User: The target is shikimate kinase: MIYLIGPMASGKSTVGRSLATALSTSFADSDAAVVAHHGTIPEIFAAHGEQHFRDLEVQALSRLRTGVVATGGGAVLREENQQLLSRGTVVYLELSPQGAAERIKADSNRPLLAGDEALTVWASVYEKRRPIYEMLADVHVRVDGKSVLQIVEEILPQLNQL

The starting minibinder is: QPETSMEFFARMVRKYFPEVFDLLKKIYGPFFRENGISDEELEEMLRRMAAKSDDAEQIFVKLFAKFNSDDLEFPMALLEALEEKNQ

This is the structural model for those sequences.
Amino acid sequence: MIYLIGPMASGKSTVGRSLATALSTSFADSDAAVVAHHGTIPEIFAAHGEQHFRDLEVQALSRLRTGVVATGGGAVLREENQQLLSRGTVVYLELSPQGAAERIKADSNRPLLAGDEALTVWASVYEKRRPIYEMLADVHVRVDGKSVLQIVEEILPQLNQL
Amino acid sequence: QPETSMEFFARMVRKYFPEVFDLLKKIYGPFFRENGISDEELEEMLRRMAAKSDDAEQIFVKLFAKFNSDDLEFPMALLEALEEKNQ
Repeated sequence: MIYLIGPMASGKSTVGRSLATALSTSFADSDAAVVAHHGTIPEIFAAHGEQHFRDLEVQALSRLRTGVVATGGGAVLREENQQLLSRGTVVYLELSPQGAAERIKADSNRPLLAGDEALTVWASVYEKRRPIYEMLADVHVRVDGKSVLQIVEEILPQLNQL
Repeated sequence: QPETSMEFFARMVRKYFPEVFDLLKKIYGPFFRENGISDEELEEMLRRMAAKSDDAEQIFVKLFAKFNSDDLEFPMALLEALEEKNQ
């Protein structure tokens, strides 16, 4: 089992798909696994809230048994998930606030982060989680300014050294 | 019983309407417009939510229809920061 962790905009699903292809294995997204059993993410949040989503996320991750798994940025907040992930290989996609702003600026579906309240909030959420990402990581790759192919090529040698 | 994310969102819209509308328009305006929600429609949807209309849940789900879990927790975090700032 290989788990991708990291903040919003770090490319967990995109990198995870490409990595799974390079390793000739399956790819799963934990949000998609939740949706398959429980309805859409906005419906879950509307009816219940983030804490309930975290409960469903724990259950969904516990059911994934093979391949490369992209996790939600907050999945690491639950101890159950920390223990599950540590039984596999954890790949941490590190993204700086500046790198997040650049990626989001290039994507019409995302807010502008440079020099405004949104970037401050993104950084605040990230800094709270960063020690947990660093603690869990078996492979650590900084993704700022890199293509998906460059990132996968950095991951693969490190997986061979485990 | 904990407050749902929709209940929190609606409470913030009621309590801080101009600030919440301006924040969502600034950060998500281009995204909403690309997905068929004009700034005027956003304002109307938020006003209905503030008035405790029967369709508040439908409004929430429509606004965030394409958000994954990371995307969705971010506007909640923005509103938490706004609430903190106004205390």

Model: All structures and outcomes here are model predictions, with no experimental test behind them.

User: The first trial is D71E. What does it do?

Model: Asp71, in the binder's fifth helix, forms a salt bridge with the target's Arg110. The mutation is predicted to boost binding, so it joins the best design so far. Glu71 keeps the charge and reaches farther, but only brushes the target's Met8 and Arg110, so the contacts don't explain the gain.

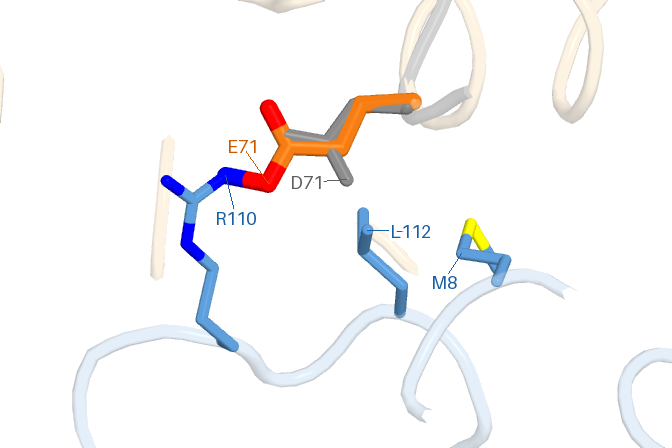
D71E near the target's Met8, Arg110 and Leu112, with the old side chain gray, the new one orange and target residues blue. Dashes in these pictures mark polar contacts in a single prediction; a bond that most other predictions lack is treated as absent in the text.

User: With Glu71 in place, what about E73A?

Model: Glu73, in the same helix, forms salt bridges with the target's Arg54 and Arg129 but lies near its negative Glu50. Computed binding stays about level, and Glu73 is kept. Ala73 only grazes the target's Phe45, Glu50 and Arg54. Relief from repulsion may offset the lost bridges.

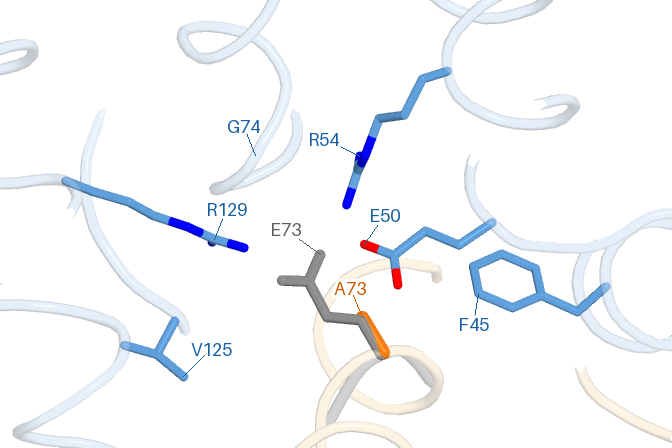
E73A among the target's Phe45, Glu50, Arg54 and Arg129.

User: And E57D+D70N?

Model: Glu57, in the fourth helix, rests on the target's Ala46. Asp70, in the fifth, touches the target's Met8, pairs with its Lys12 and hydrogen-bonds to its Gly73 backbone. This variant is predicted to bind far more weakly and is dropped. The shorter Asp57 has no lasting contact. Asn70 keeps the backbone bond but offers Lys12 only a neutral hydrogen bond. Losing that charge pair is a plausible cause, though the mutations aren't separated.

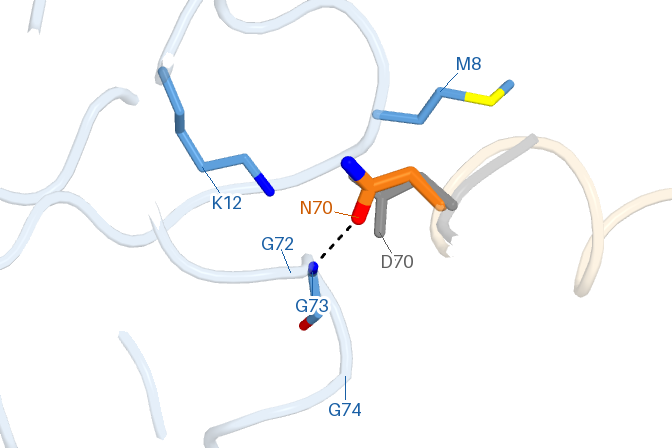
D70N beside the target's Met8, Lys12, Gly72 and Gly73.

User: What happens with N68F?

Model: Asn68, in the loop before the binder's fifth helix, lightly touches the target's Asp31 and Ile41. The calculation strongly disfavors the swap. Phe68 presses against Asp31, and a bulky, nonpolar ring probably suits that carboxylate poorly. The loop may also need asparagine to hold its shape.

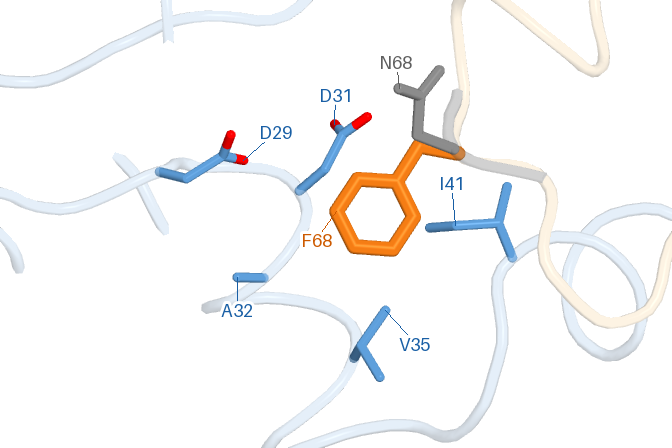
N68F near the target's Asp31, Val35 and Ile41.

User: How does F60L fare?

Model: Phe60, in the fourth helix, lies against the target's Phe45 and Ala46. Computed binding goes down, so phenylalanine stays. Leu60 keeps Ala46 but loses Phe45, and the binder's Phe64 leaves the target's Pro42. Despite small gains elsewhere, the smaller side chain seems to cover this hydrophobic patch less well.

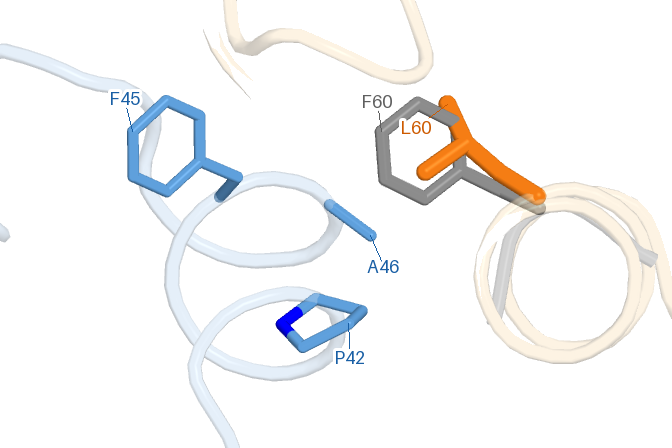
F60L facing the target's Pro42, Phe45 and Ala46.

User: What about F64Y+N68L?

Model: Phe64, in the fourth helix, sits on the target's Pro42, and Asn68 skims its Asp31 and Ile41. The pair is predicted to diminish binding sharply and is discarded. The variant cannot be placed reliably, so its contacts are unknown. A hydrophobic residue at 68 again accompanies a loss, but the added hydroxyl at 64 could also matter.

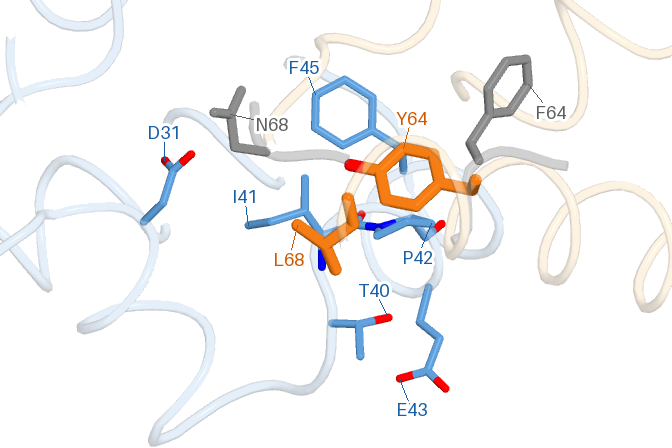
F64Y+N68L laid onto the earlier design's pose, near the target's Asp31, Ile41 and Pro42.

User: And Y28G+F31L?

Model: Both sit in the binder's second helix, where Tyr28 has no consistent target contact and Phe31 just reaches the target's Asn109. The variant is predicted to bind more weakly and is set aside. Gly28 and Leu31 make much the same contacts, which leaves the loss unexplained. Glycine may loosen the helix, or the aromatic rings may support the binder's fold.

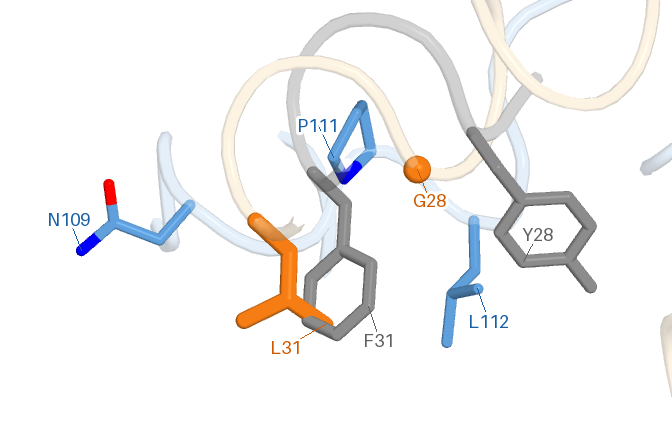
Y28G+F31L near the target's Asn109, Pro111 and Leu112.

User: What does M6R do?

Model: Met6, in the first helix, touches the target's Ala46. Predicted binding is essentially unchanged, and methionine remains. Arg6 makes the same contact, probably because its long hydrocarbon stem can stand in for methionine.

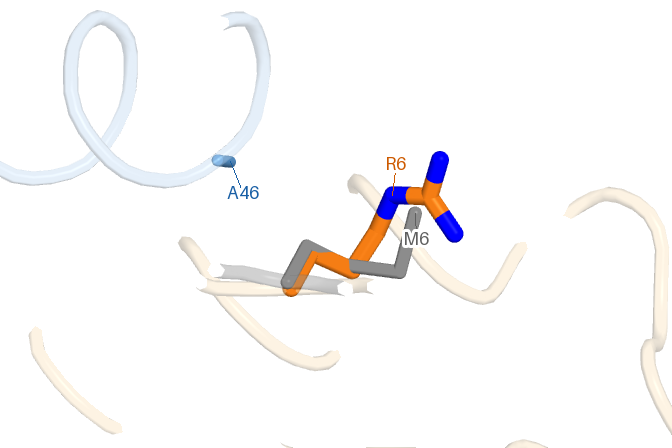
M6R beside the target's Ala46.

User: How about M6I+F67Y?

Model: Met6 meets the target's Ala46, while Phe67, in the binder's loop, grazes the target's Ile41 and Pro42. Computed binding goes down steeply, so neither mutation is kept. The new residues make similar contacts, but the binder's Thr4 and Ser5 lose their hydrogen bonds to the backbone of the target's Ala46 and Phe45. A shift of the binder's N-terminal end may be responsible, though either mutation could cause it.

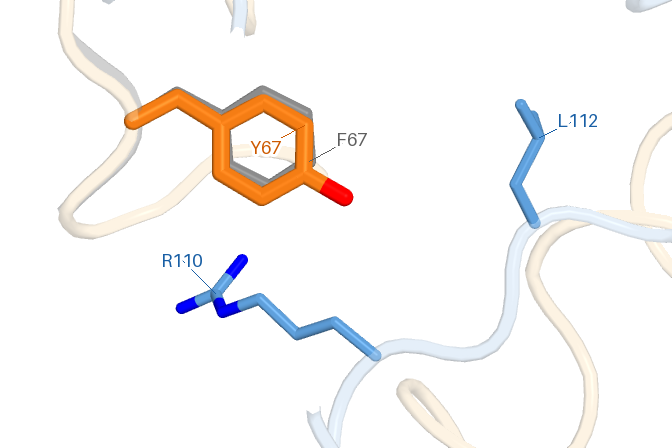
F67Y near the target's Arg110 and Leu112.

User: What comes of S5N+L72K?

Model: Ser5, in the first helix, touches the target's Phe45 and shares a backbone hydrogen bond with it. Leu72, in the fifth, nestles against the target's Ile41, Pro42 and Phe45. The combination is heavily disfavored by the calculation and is dropped. No trustworthy pose emerges. Putting a charged lysine into a hydrophobic patch is a likely problem, but Asn5 may contribute.

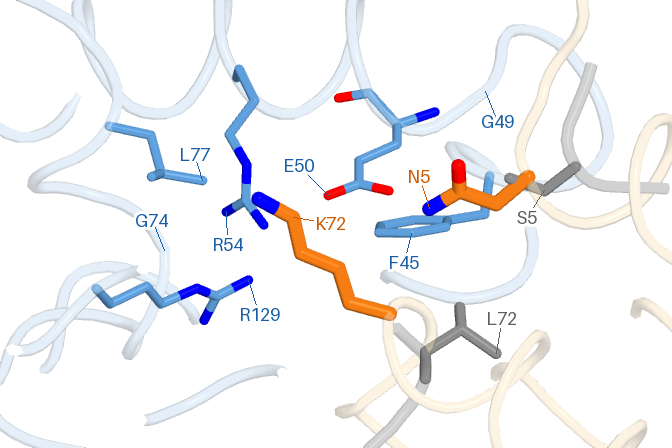
S5N+L72K laid onto the earlier design's pose, near the target's Phe45, Glu50 and Arg54.

User: And E57D+E71G?

Model: Glu57 rests on the target's Ala46, and Glu71 brushes its Met8 and Arg110. These mutations are predicted to diminish binding, so both glutamates stay. Asp57 hardly reaches Ala46, and Gly71 keeps only a faint touch on Met8. Lost reach, lost charge or a more flexible helix could each contribute. The drop is smaller than with E57D+D70N, hinting that Asp70 matters more than Glu71.

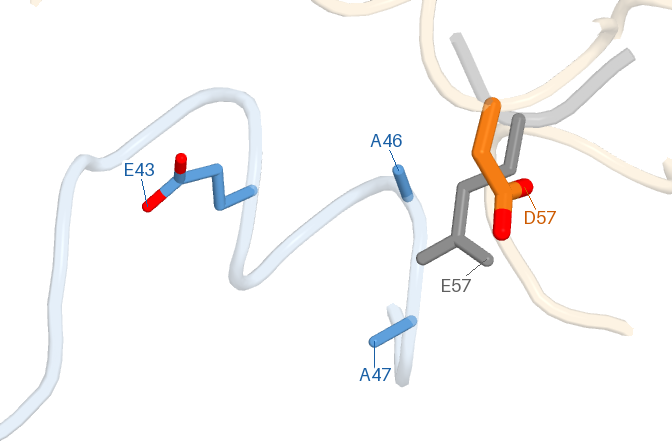
E57D near the target's Glu43, Ala46 and Ala47.

User: What about F74H?

Model: Phe74, in the fifth helix, sits among the target's Met8, Leu113, Ala118, Val121 and Trp122. The calculation finds little difference, and the mutation is not adopted. His74 loses Leu113 and Val121 but keeps the others and hydrogen-bonds to the Ala118 backbone. That bond may make up for the reduced hydrophobic contact.

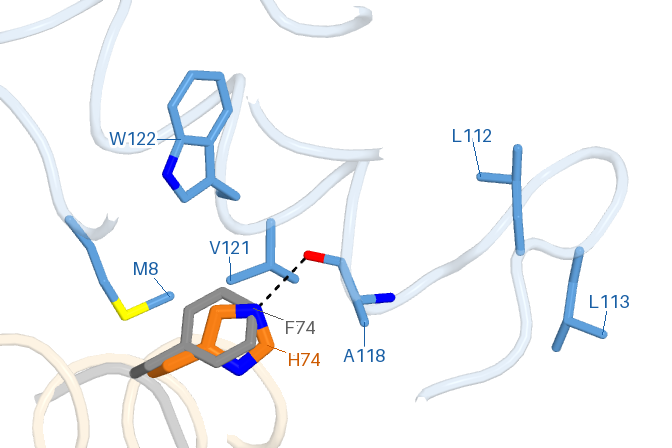
F74H among the target's Met8, Leu113, Ala118, Val121 and Trp122.

User: How does L23H+L78T turn out?

Model: Leu23, in the second helix, skims the target's Glu117, and Leu78, in the fifth, leans on its Val121. Predicted binding is much weaker, so the leucines remain. His23 has no persistent contact, Thr78 scarcely reaches Val121, and the binder's Phe74 loses the target's Ala118. New contacts form around the target's Arg110 and Leu112, but the more polar pair probably weakens the hydrophobic face covering the Val121 helix.

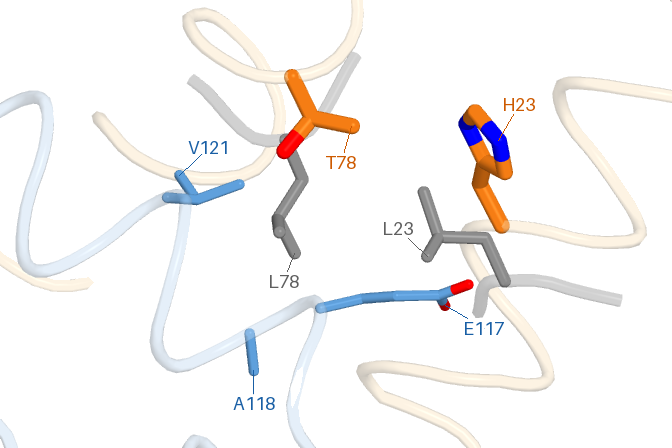
L23H+L78T near the target's Glu117, Ala118 and Val121.

User: And A65F+N68Y?

Model: Both lie in the loop before the fifth helix. Ala65 lightly touches the target's Pro42, and Asn68 its Asp31 and Ile41. Computed binding goes down a long way, and the pair is discarded. Neither ring adds firm contact, and the binder's Ser5 loses its backbone bond to the target's Phe45. This fits a dislike of bulk at 68, although Phe65 may share the blame.

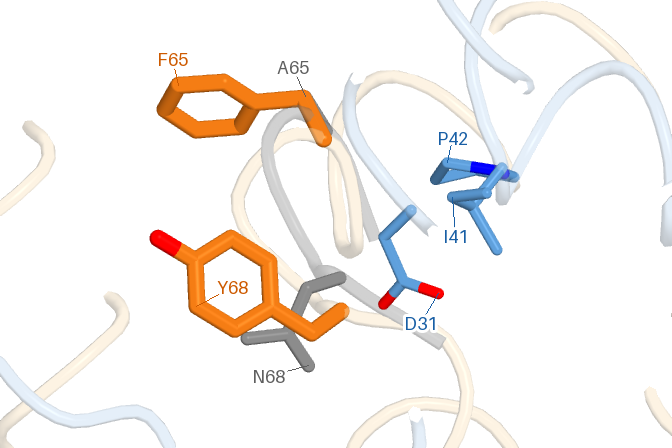
A65F+N68Y beside the target's Asp31, Ile41 and Pro42.

User: What happens with T4V+A81L?

Model: Thr4, just before the first helix, hydrogen-bonds to the backbone of the target's Ala46 and touches its Ala47 and His48. Ala81, in the fifth helix, grazes the target's Val121. The calculation strongly disfavors this variant too. Val4 shifts to the target's Phe45 and Glu50, making a backbone bond with the latter, while Leu81 adds little. The binder's Ser5 loses the target's Phe45, and its Leu72 loses Pro42. Removing the threonine hydroxyl may unseat this end, though its effect isn't isolated.

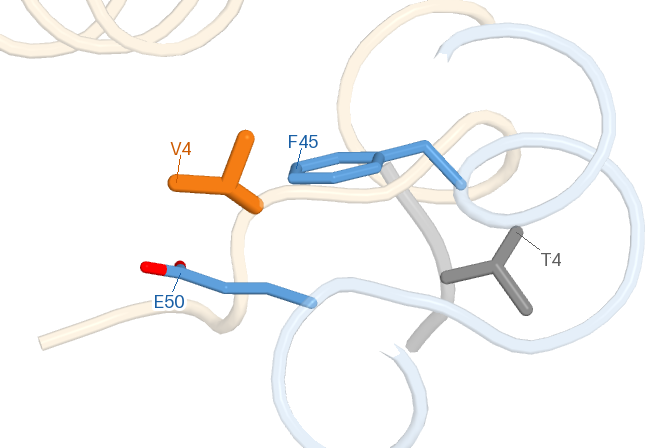
T4V near the target's Phe45 and Glu50, with the old binder laid onto the new pose.

User: What about F67M+F74I?

Model: Phe67 has only glancing contact with the target's Ile41 and Pro42, while Phe74 meets its Met8, Leu113, Ala118, Val121 and Trp122. This variant is predicted to bind more tightly and becomes the best design so far. Met67 reaches the target's Pro111, and Ile74 keeps Met8, Val121 and Trp122. The binder's Phe60, Glu71 and Leu78 gain contact with the target's Pro42, Met8 and Glu117, respectively. Slimmer hydrophobic side chains may let the binder settle better, but neither mutation can be credited alone.

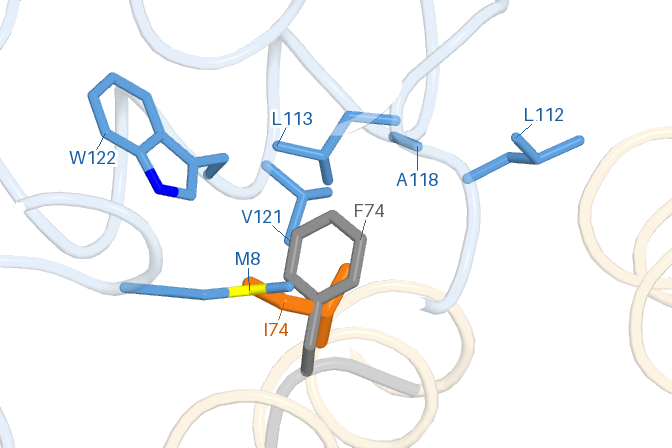
F74I among the target's Met8, Val121 and Trp122.

User: On that new background, what does S5Y do?

Model: Ser5 touches the target's Phe45 and bonds to its backbone. The mutation is predicted to diminish binding, so serine stays. Tyr5 preserves both interactions and also reaches the target's Glu50, so lost contact is not the explanation. The ring may simply be too large for this spot.

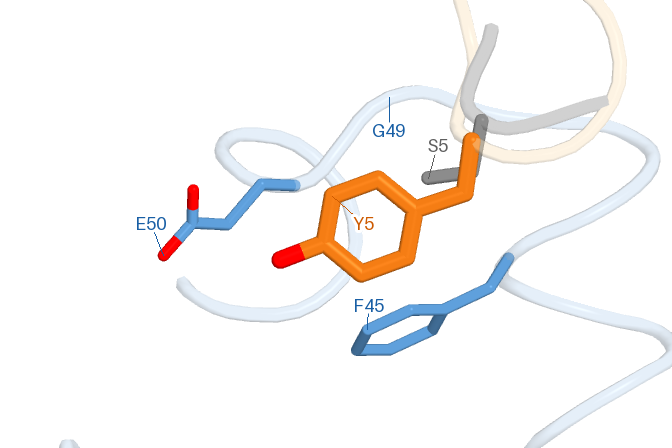
S5Y near the target's Phe45, Gly49 and Glu50.

User: And K26R+L72M?

Model: Lys26, in the second helix, forms a salt bridge with the target's Glu117, and Leu72 lies against its Ile41, Pro42 and Phe45. Computed binding hardly moves, and the pair is not carried forward. Arg26 and Met72 keep those interactions, though the binder's Phe60 loses the target's Pro42. Preserving charge at one site and hydrophobicity at the other appears sufficient.

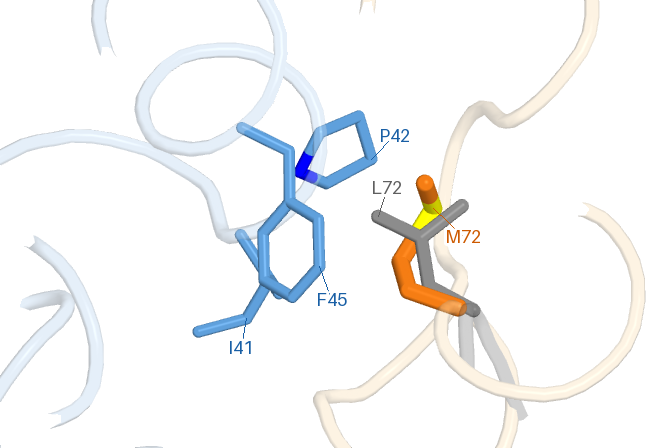
L72M against the target's Ile41, Pro42 and Phe45.

User: Which design comes out best overall?

Model: The one carrying D71E+F67M+F74I, which is predicted to bind more tightly than the start and has a confidently modelled interface. In that model, Glu71 forms a salt bridge with the target's Arg110 and touches its Met8 and Pro111.

Its sequence is: QPETSMEFFARMVRKYFPEVFDLLKKIYGPFFRENGISDEELEEMLRRMAAKSDDAEQIFVKLFAKMNSDELEIPMALLEALEEKNQ

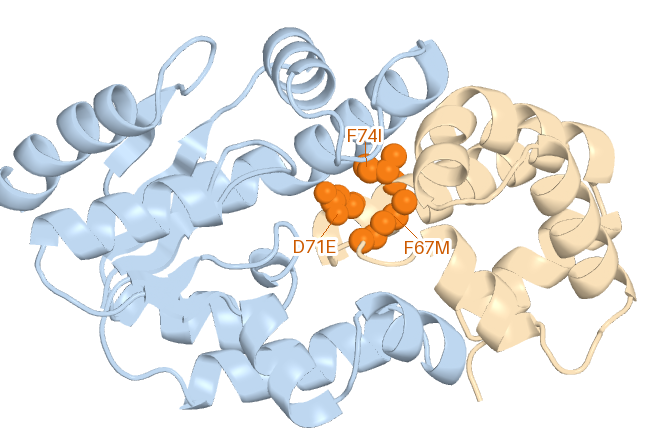
The final complex, with the target pale blue, the binder pale orange and the side chains changed by D71E+F67M+F74I as orange spheres.

User: So what does this target want from a binder?

Model: The predictions favor hydrophobic cover on two patches. The binder's Phe60, Phe64 and Leu72 cover the target's Ile41, Pro42, Phe45 and Ala46, with phenylalanine preferred to leucine at 60 and methionine apparently tolerated at 72. The binder's Ile74 and Leu78 cover the target's Met8, Val121 and Trp122. Position 74 need not be aromatic, and isoleucine there is favored together with Met67.

Polar contacts complete the modelled interface. The binder's Asp70 pairs with the target's Lys12, its Ser69 bonds to Asp31, and glutamate is favored over aspartate at 71, near Arg110. The binder's Thr4 and small Ser5 hold the target's backbone at Ala46 and Phase-adjacent Phe45. Binder position 6 tolerates arginine, and 73 tolerates alanine despite losing its salt bridges.

The calculations argue against bulky residues at binder positions 5 and 68. With less certainty, since these come from paired mutations, they also argue against removing the charge at 70 or the hydroxyl at 4, shortening Glu57, placing lysine at 72, glycine at 28 or 71, or polar residues at 23 and 78.